Scientist: The target is a DUF4440 domain-containing protein from Pelagibius: MNAETEIAEVLYTLEARLMDPLVRCSPSVVDGLLSDDFVEFGSSGRVYDKAIMIEALRQDPGFDGPRTIINFKALELSSLVVLVTYRIRETGTIRSSIWRSNGEYWEMVFHQGTRSASG

The starting minibinder is: GFVTGANIKPLKAIRIEKFDKKSLKKLLKQLKFFYNEKKISKKDYEKSKKQLKSDEFRKKIEKLKKKGLLVDVVFFKDENGELRVLIIPIKAN

How does it sit?

Colleague: Structures and binding outcomes here are all computed, not measured. The binder's first strand pairs with the target's backbone at F72 and A74. Its other strands cover the target's helix from E9 to R17, and binder I90 and K91 reach target L33, D36 and E107.

Scientist: What do the swaps V3K, K91F and N93R do?

Colleague: Predicted affinity falls. The binder shifts to a different pose, losing V3's backbone bond to target A74 and K91's salt bridges to target D36 and E107. Phenylalanine cannot pair with those acids, which may contribute.

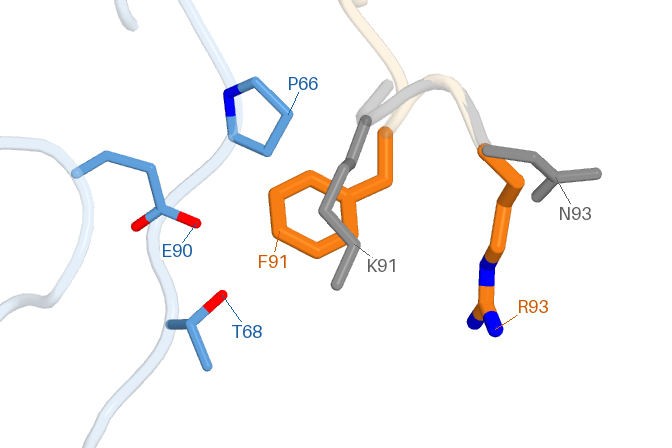
K91F and N93R near target P66, T68 and E90, with the old binder overlaid on the new pose (old side chains gray, new orange, target blue). Only one of the repeated predictions is pictured each time, with dashes for its possible hydrogen bonds; the text counts only contacts that most of the models share.

Scientist: And F2P, I90V and K91R?

Colleague: Computed binding goes down. V90 and R91 keep their predecessors' contacts, but P2 only grazes target A74, whereas F2 rests on target K73 and L75. Losing that ring is the likeliest cause.

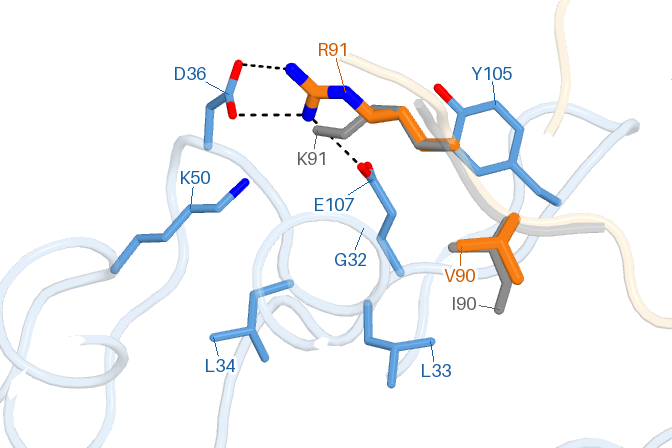
K91R and I90V beside target G32, L33, D36 and E107.

Scientist: What about I8P, A13V and N93D?

Colleague: That step is predicted to diminish binding. P8 keeps a backbone hydrogen bond to target Y12 but gives up the packing on it and on target E9. V13 still touches target R17, while D93 brings a like charge near target D31.

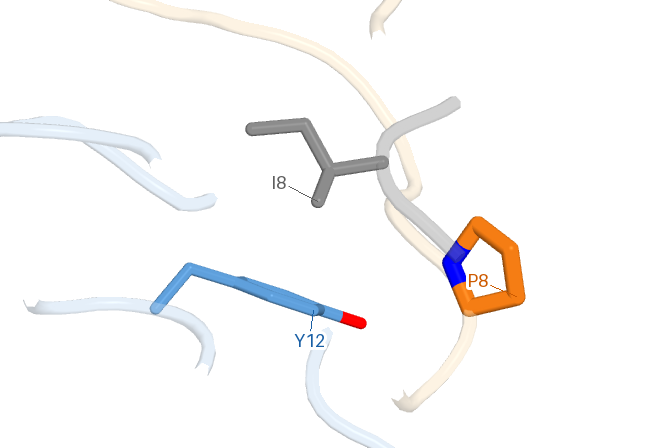
I8P at target Y12, with the old binder overlaid on the new pose.

Scientist: How do I8L, R15D and D72W fare?

Colleague: Predicted affinity rises, and this becomes the baseline. L8 keeps isoleucine's contacts. D15 turns a like-charge encounter with target R17 into a salt bridge. W72 gives up aspartate's bridge to R17 but spreads its ring over target L14, R17, V29 and L33. Covering that largely hydrophobic patch plausibly helps, though no swap is isolated.

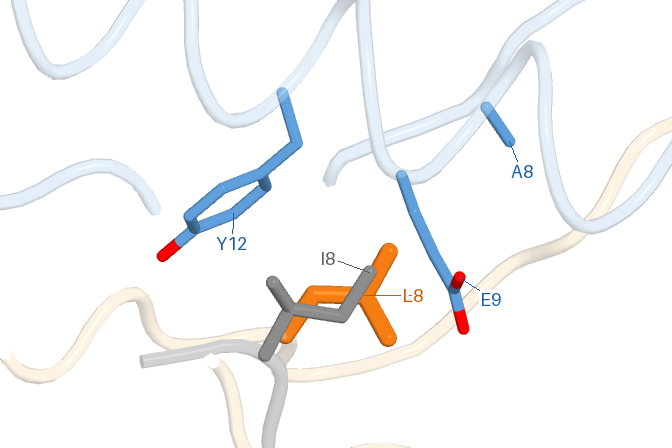
I8L against target A8, E9 and Y12.

Scientist: Then A13M and K67E?

Colleague: Computed binding is about level, so the baseline stays. M13 touches target R17 as alanine does. E67 replaces a salt bridge to target E104 with a like charge, and binder D15 loses its bridge too. Perhaps neither matters much, or new packing on target E6 and S28 compensates.

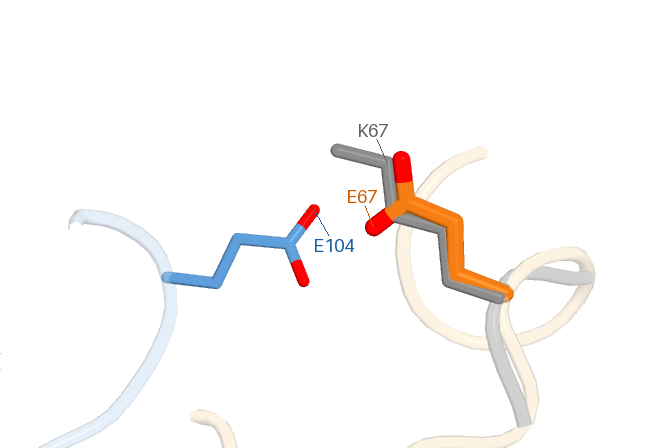
K67E near target E104.

Scientist: What happens with F76H, L86E and I88K?

Colleague: Predicted affinity falls sharply, and no reliable pose emerges. In the baseline, these residues lie against target E9, V10, Y12 and T13. Burying polar or charged groups there is probably costly, but there are no new contacts to check.

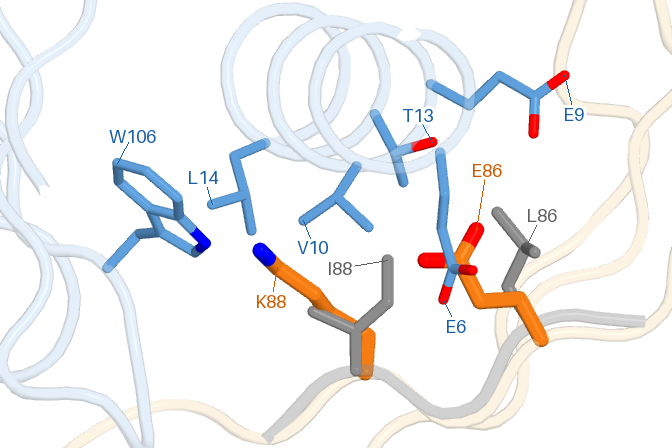
I88K and L86E overlaid on the earlier pose, near target E9, V10 and T13.

Scientist: And P10N, R84F and I88N?

Colleague: This variant is predicted to bind far more weakly, with its placement uncertain. It removes the proline on target Y12, the arginine paired with target E9 and the isoleucine on target V10 and T13. Any of these could matter.

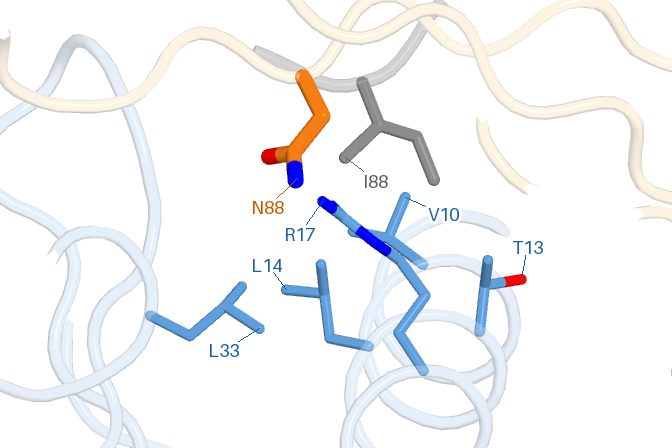
I88N beside target V10, T13 and L14.

Scientist: What about K67Y with R84W?

Colleague: Computed binding goes down steeply, again without a dependable pose. Aromatic rings cannot form the salt bridges to target E104 and E9. Since the step containing K67E changes little, I suspect the loss of R84 more.

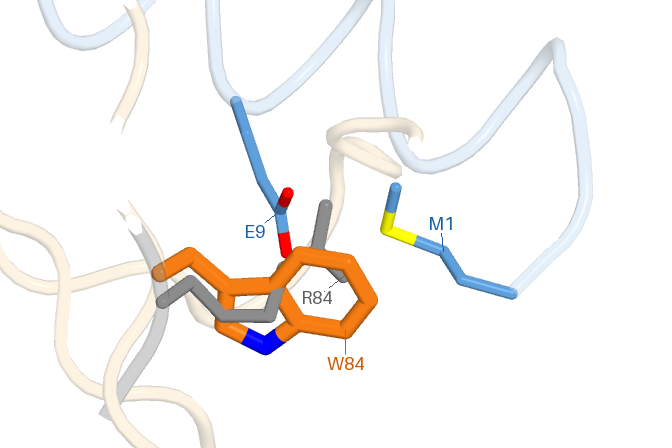
R84W overlaid on the earlier pose, near target M1 and E9.

Scientist: How about W72L and R84S?

Colleague: They are predicted to diminish binding greatly. L72 touches only target R17, leaving behind L14, V29 and L33. S84 merely brushes target M1 and has no bridge to E9. Both side chains seem too short to do their predecessors' work.

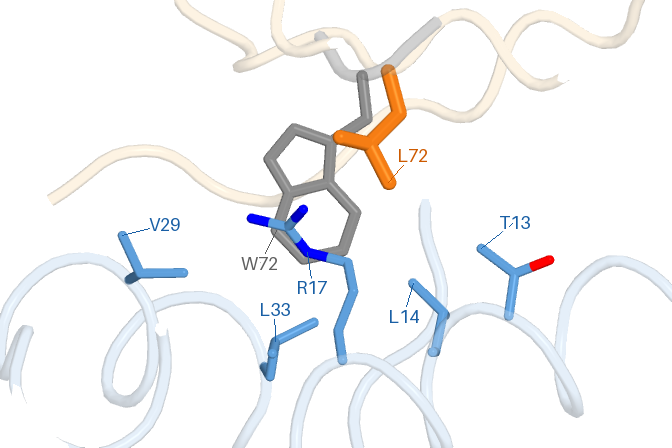
W72L among target L14, R17, V29 and L33.

Scientist: What do F76L and K91R do?

Colleague: Predicted affinity rises substantially, giving a new baseline. L76 keeps contact with target E9 but leaves Y12. R91 bridges target D36 as well as E107 and hydrogen-bonds to the target backbone at D31 and L34. Arginine's branched tip suits such a network. The earlier step with K91R lacks those backbone bonds and loses ground, so its companions probably matter.

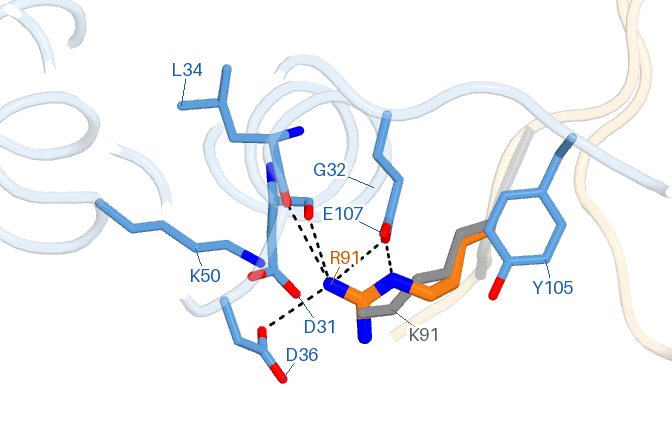
K91R among target D31, L34, D36 and E107.

Scientist: And V3N, P10L and K63R?

Colleague: Computed binding goes down heavily, and the pose is unresolved. In the baseline, V3 lies on target K73, P10 lies on target Y12, and K63 has no lasting contact. Asparagine suits strands less than valine does, and proline may hold the backbone in shape, but both are guesses.

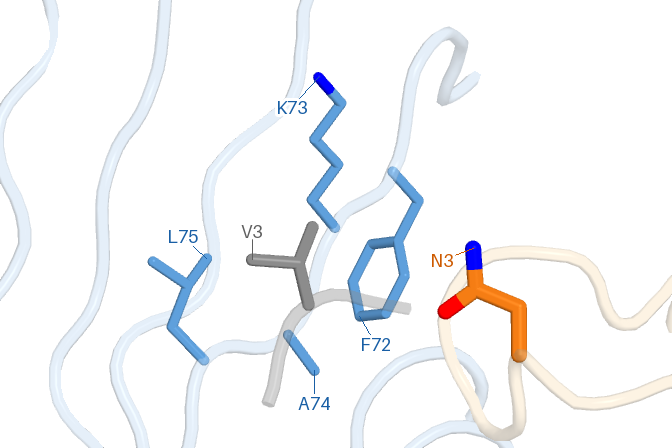
V3N overlaid on the earlier pose, near target K73, A74 and L75.

Scientist: What about T4Y, P89K and I90L?

Colleague: The result is predicted to bind much more weakly. Y4 adds packing on target T5 and a backbone bond to A74. However, K89 moves from target Y105 to E104, L90 loses target G32, and binder W72 loses target L14. The fit around the last strand may depend on precise side-chain shapes.

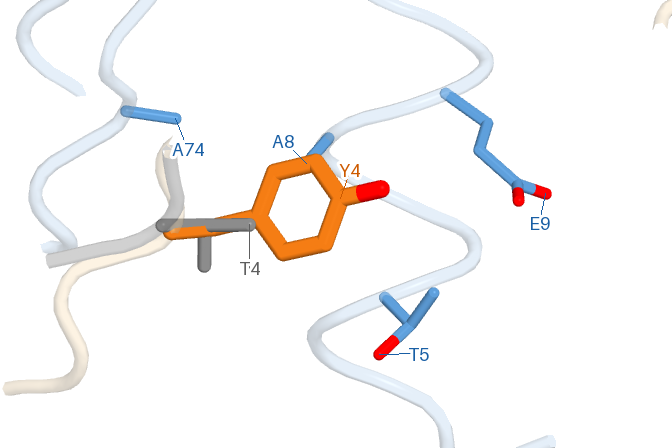
T4Y beside target T5, A8 and A74.

Scientist: Then L69R, W72L and R91L?

Colleague: Predicted affinity falls a long way, and the binder sits differently. L69's contact with target Y105, W72's hydrophobic patch and R91's polar network all disappear, and R69 ends up near a like charge, target R100. Removing several anchors together probably explains the move.

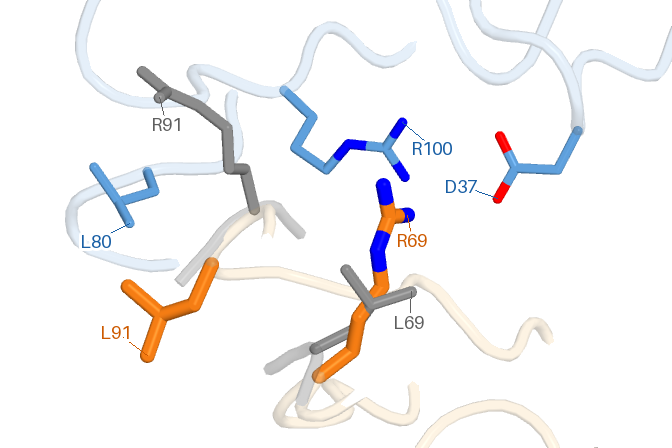
R91L and L69R near target L80 and R100, with the old binder overlaid on the new pose.

Scientist: How do T4I, G5N and K63R fare?

Colleague: They are predicted to boost binding, and all carry forward into the baseline. I4 keeps target A8, adds E4 and makes a backbone bond to A74. N5 rests on target K73, whereas glycine only skims F72. Binder F2 gains a backbone bond to target E76, and R63 makes no steady contact. Isoleucine favors strands, so firmer strand pairing is a reasonable inference.

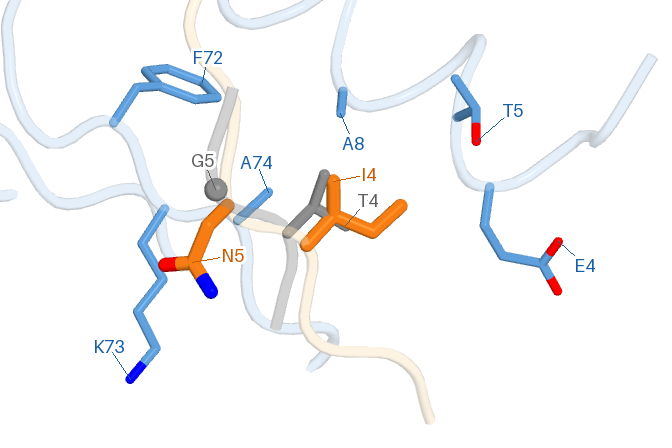
T4I and G5N along target E4, A8, K73 and A74.

Scientist: And L69E with L86T?

Colleague: Computed binding goes down markedly. E69 trades packing on target Y105 for a like charge near E104, and the smaller T86 hardly reaches target E9. Binder I88 also loses target V10. Both leucines may be useful for their nonpolar bulk.

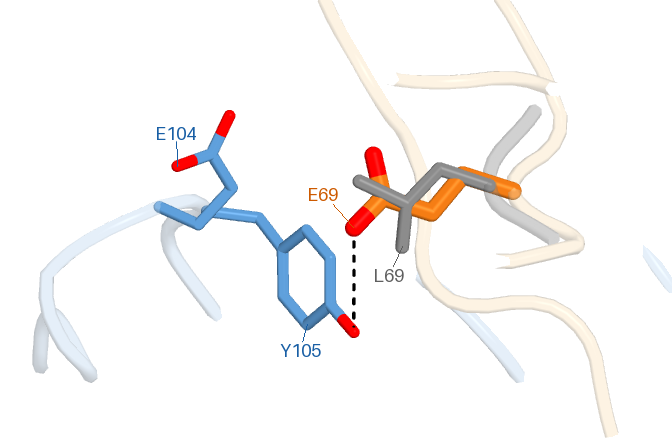
L69E near target E104 and Y105.

Scientist: What about V3M, I4V and I88T?

Colleague: Predicted affinity falls. V4 preserves isoleucine's contacts, but M3 keeps target L75 while losing K73. T88 keeps L14 while losing V10 and T13 on the target's helix, suggesting that threonine is too small or polar here.

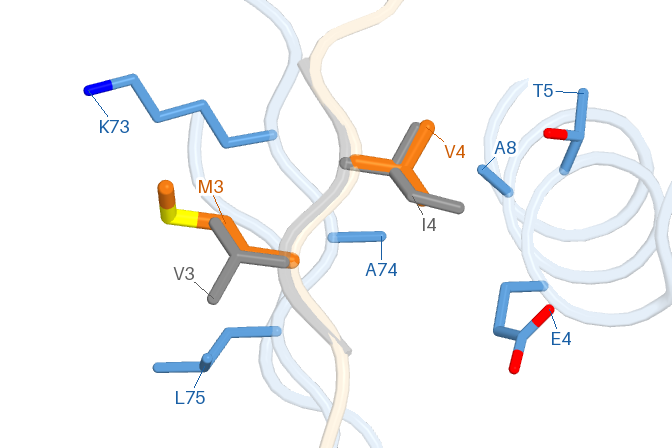
I4V and V3M along target E4, A8, A74 and L75.

Scientist: Which design is best overall?

Colleague: The one carrying T4I, G5N, I8L, R15D, K63R, D72W, F76L and K91R. It has a confidently modelled interface and is predicted to bind far more tightly than the start.

Its sequence is: GFVINANLKPLKAIDIEKFDKKSLKKLLKQLKFFYNEKKISKKDYEKSKKQLKSDEFRKKIERLKKKGLLVWVVFLKDENGELRVLIIPIRAN

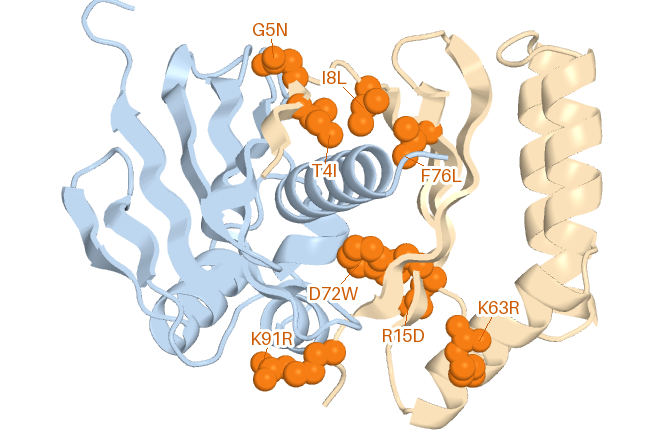
The final complex, with the target pale blue, the binder pale orange and the side chains changed from the start as orange spheres.

Scientist: So what does this target want?

Colleague: The predictions favor a binder strand paired with the target's backbone from F72 to E76, with an aromatic F2 and branched V3 and I4. They favor nonpolar side chains along the target's first helix: L8 and P10 at Y12, L86 at E9, and I88 across V10, T13 and L14. Binder W72 supplies a large ring over target L14, R17, V23 and V29. Binder L69 and P89 cover target Y105, while I90 covers target G32 and L33.

The best-supported charges are binder R84 at target E9 and binder R91 at target D36 and E107. The bridges from binder positions 15 and 67 look less important.

Because the swaps come in groups, each assignment is an inference. Still, the predictions argue against shrinking W72, removing the positive charge at 84 or 91, and putting polar or charged side chains at binder positions 69, 86 and 88.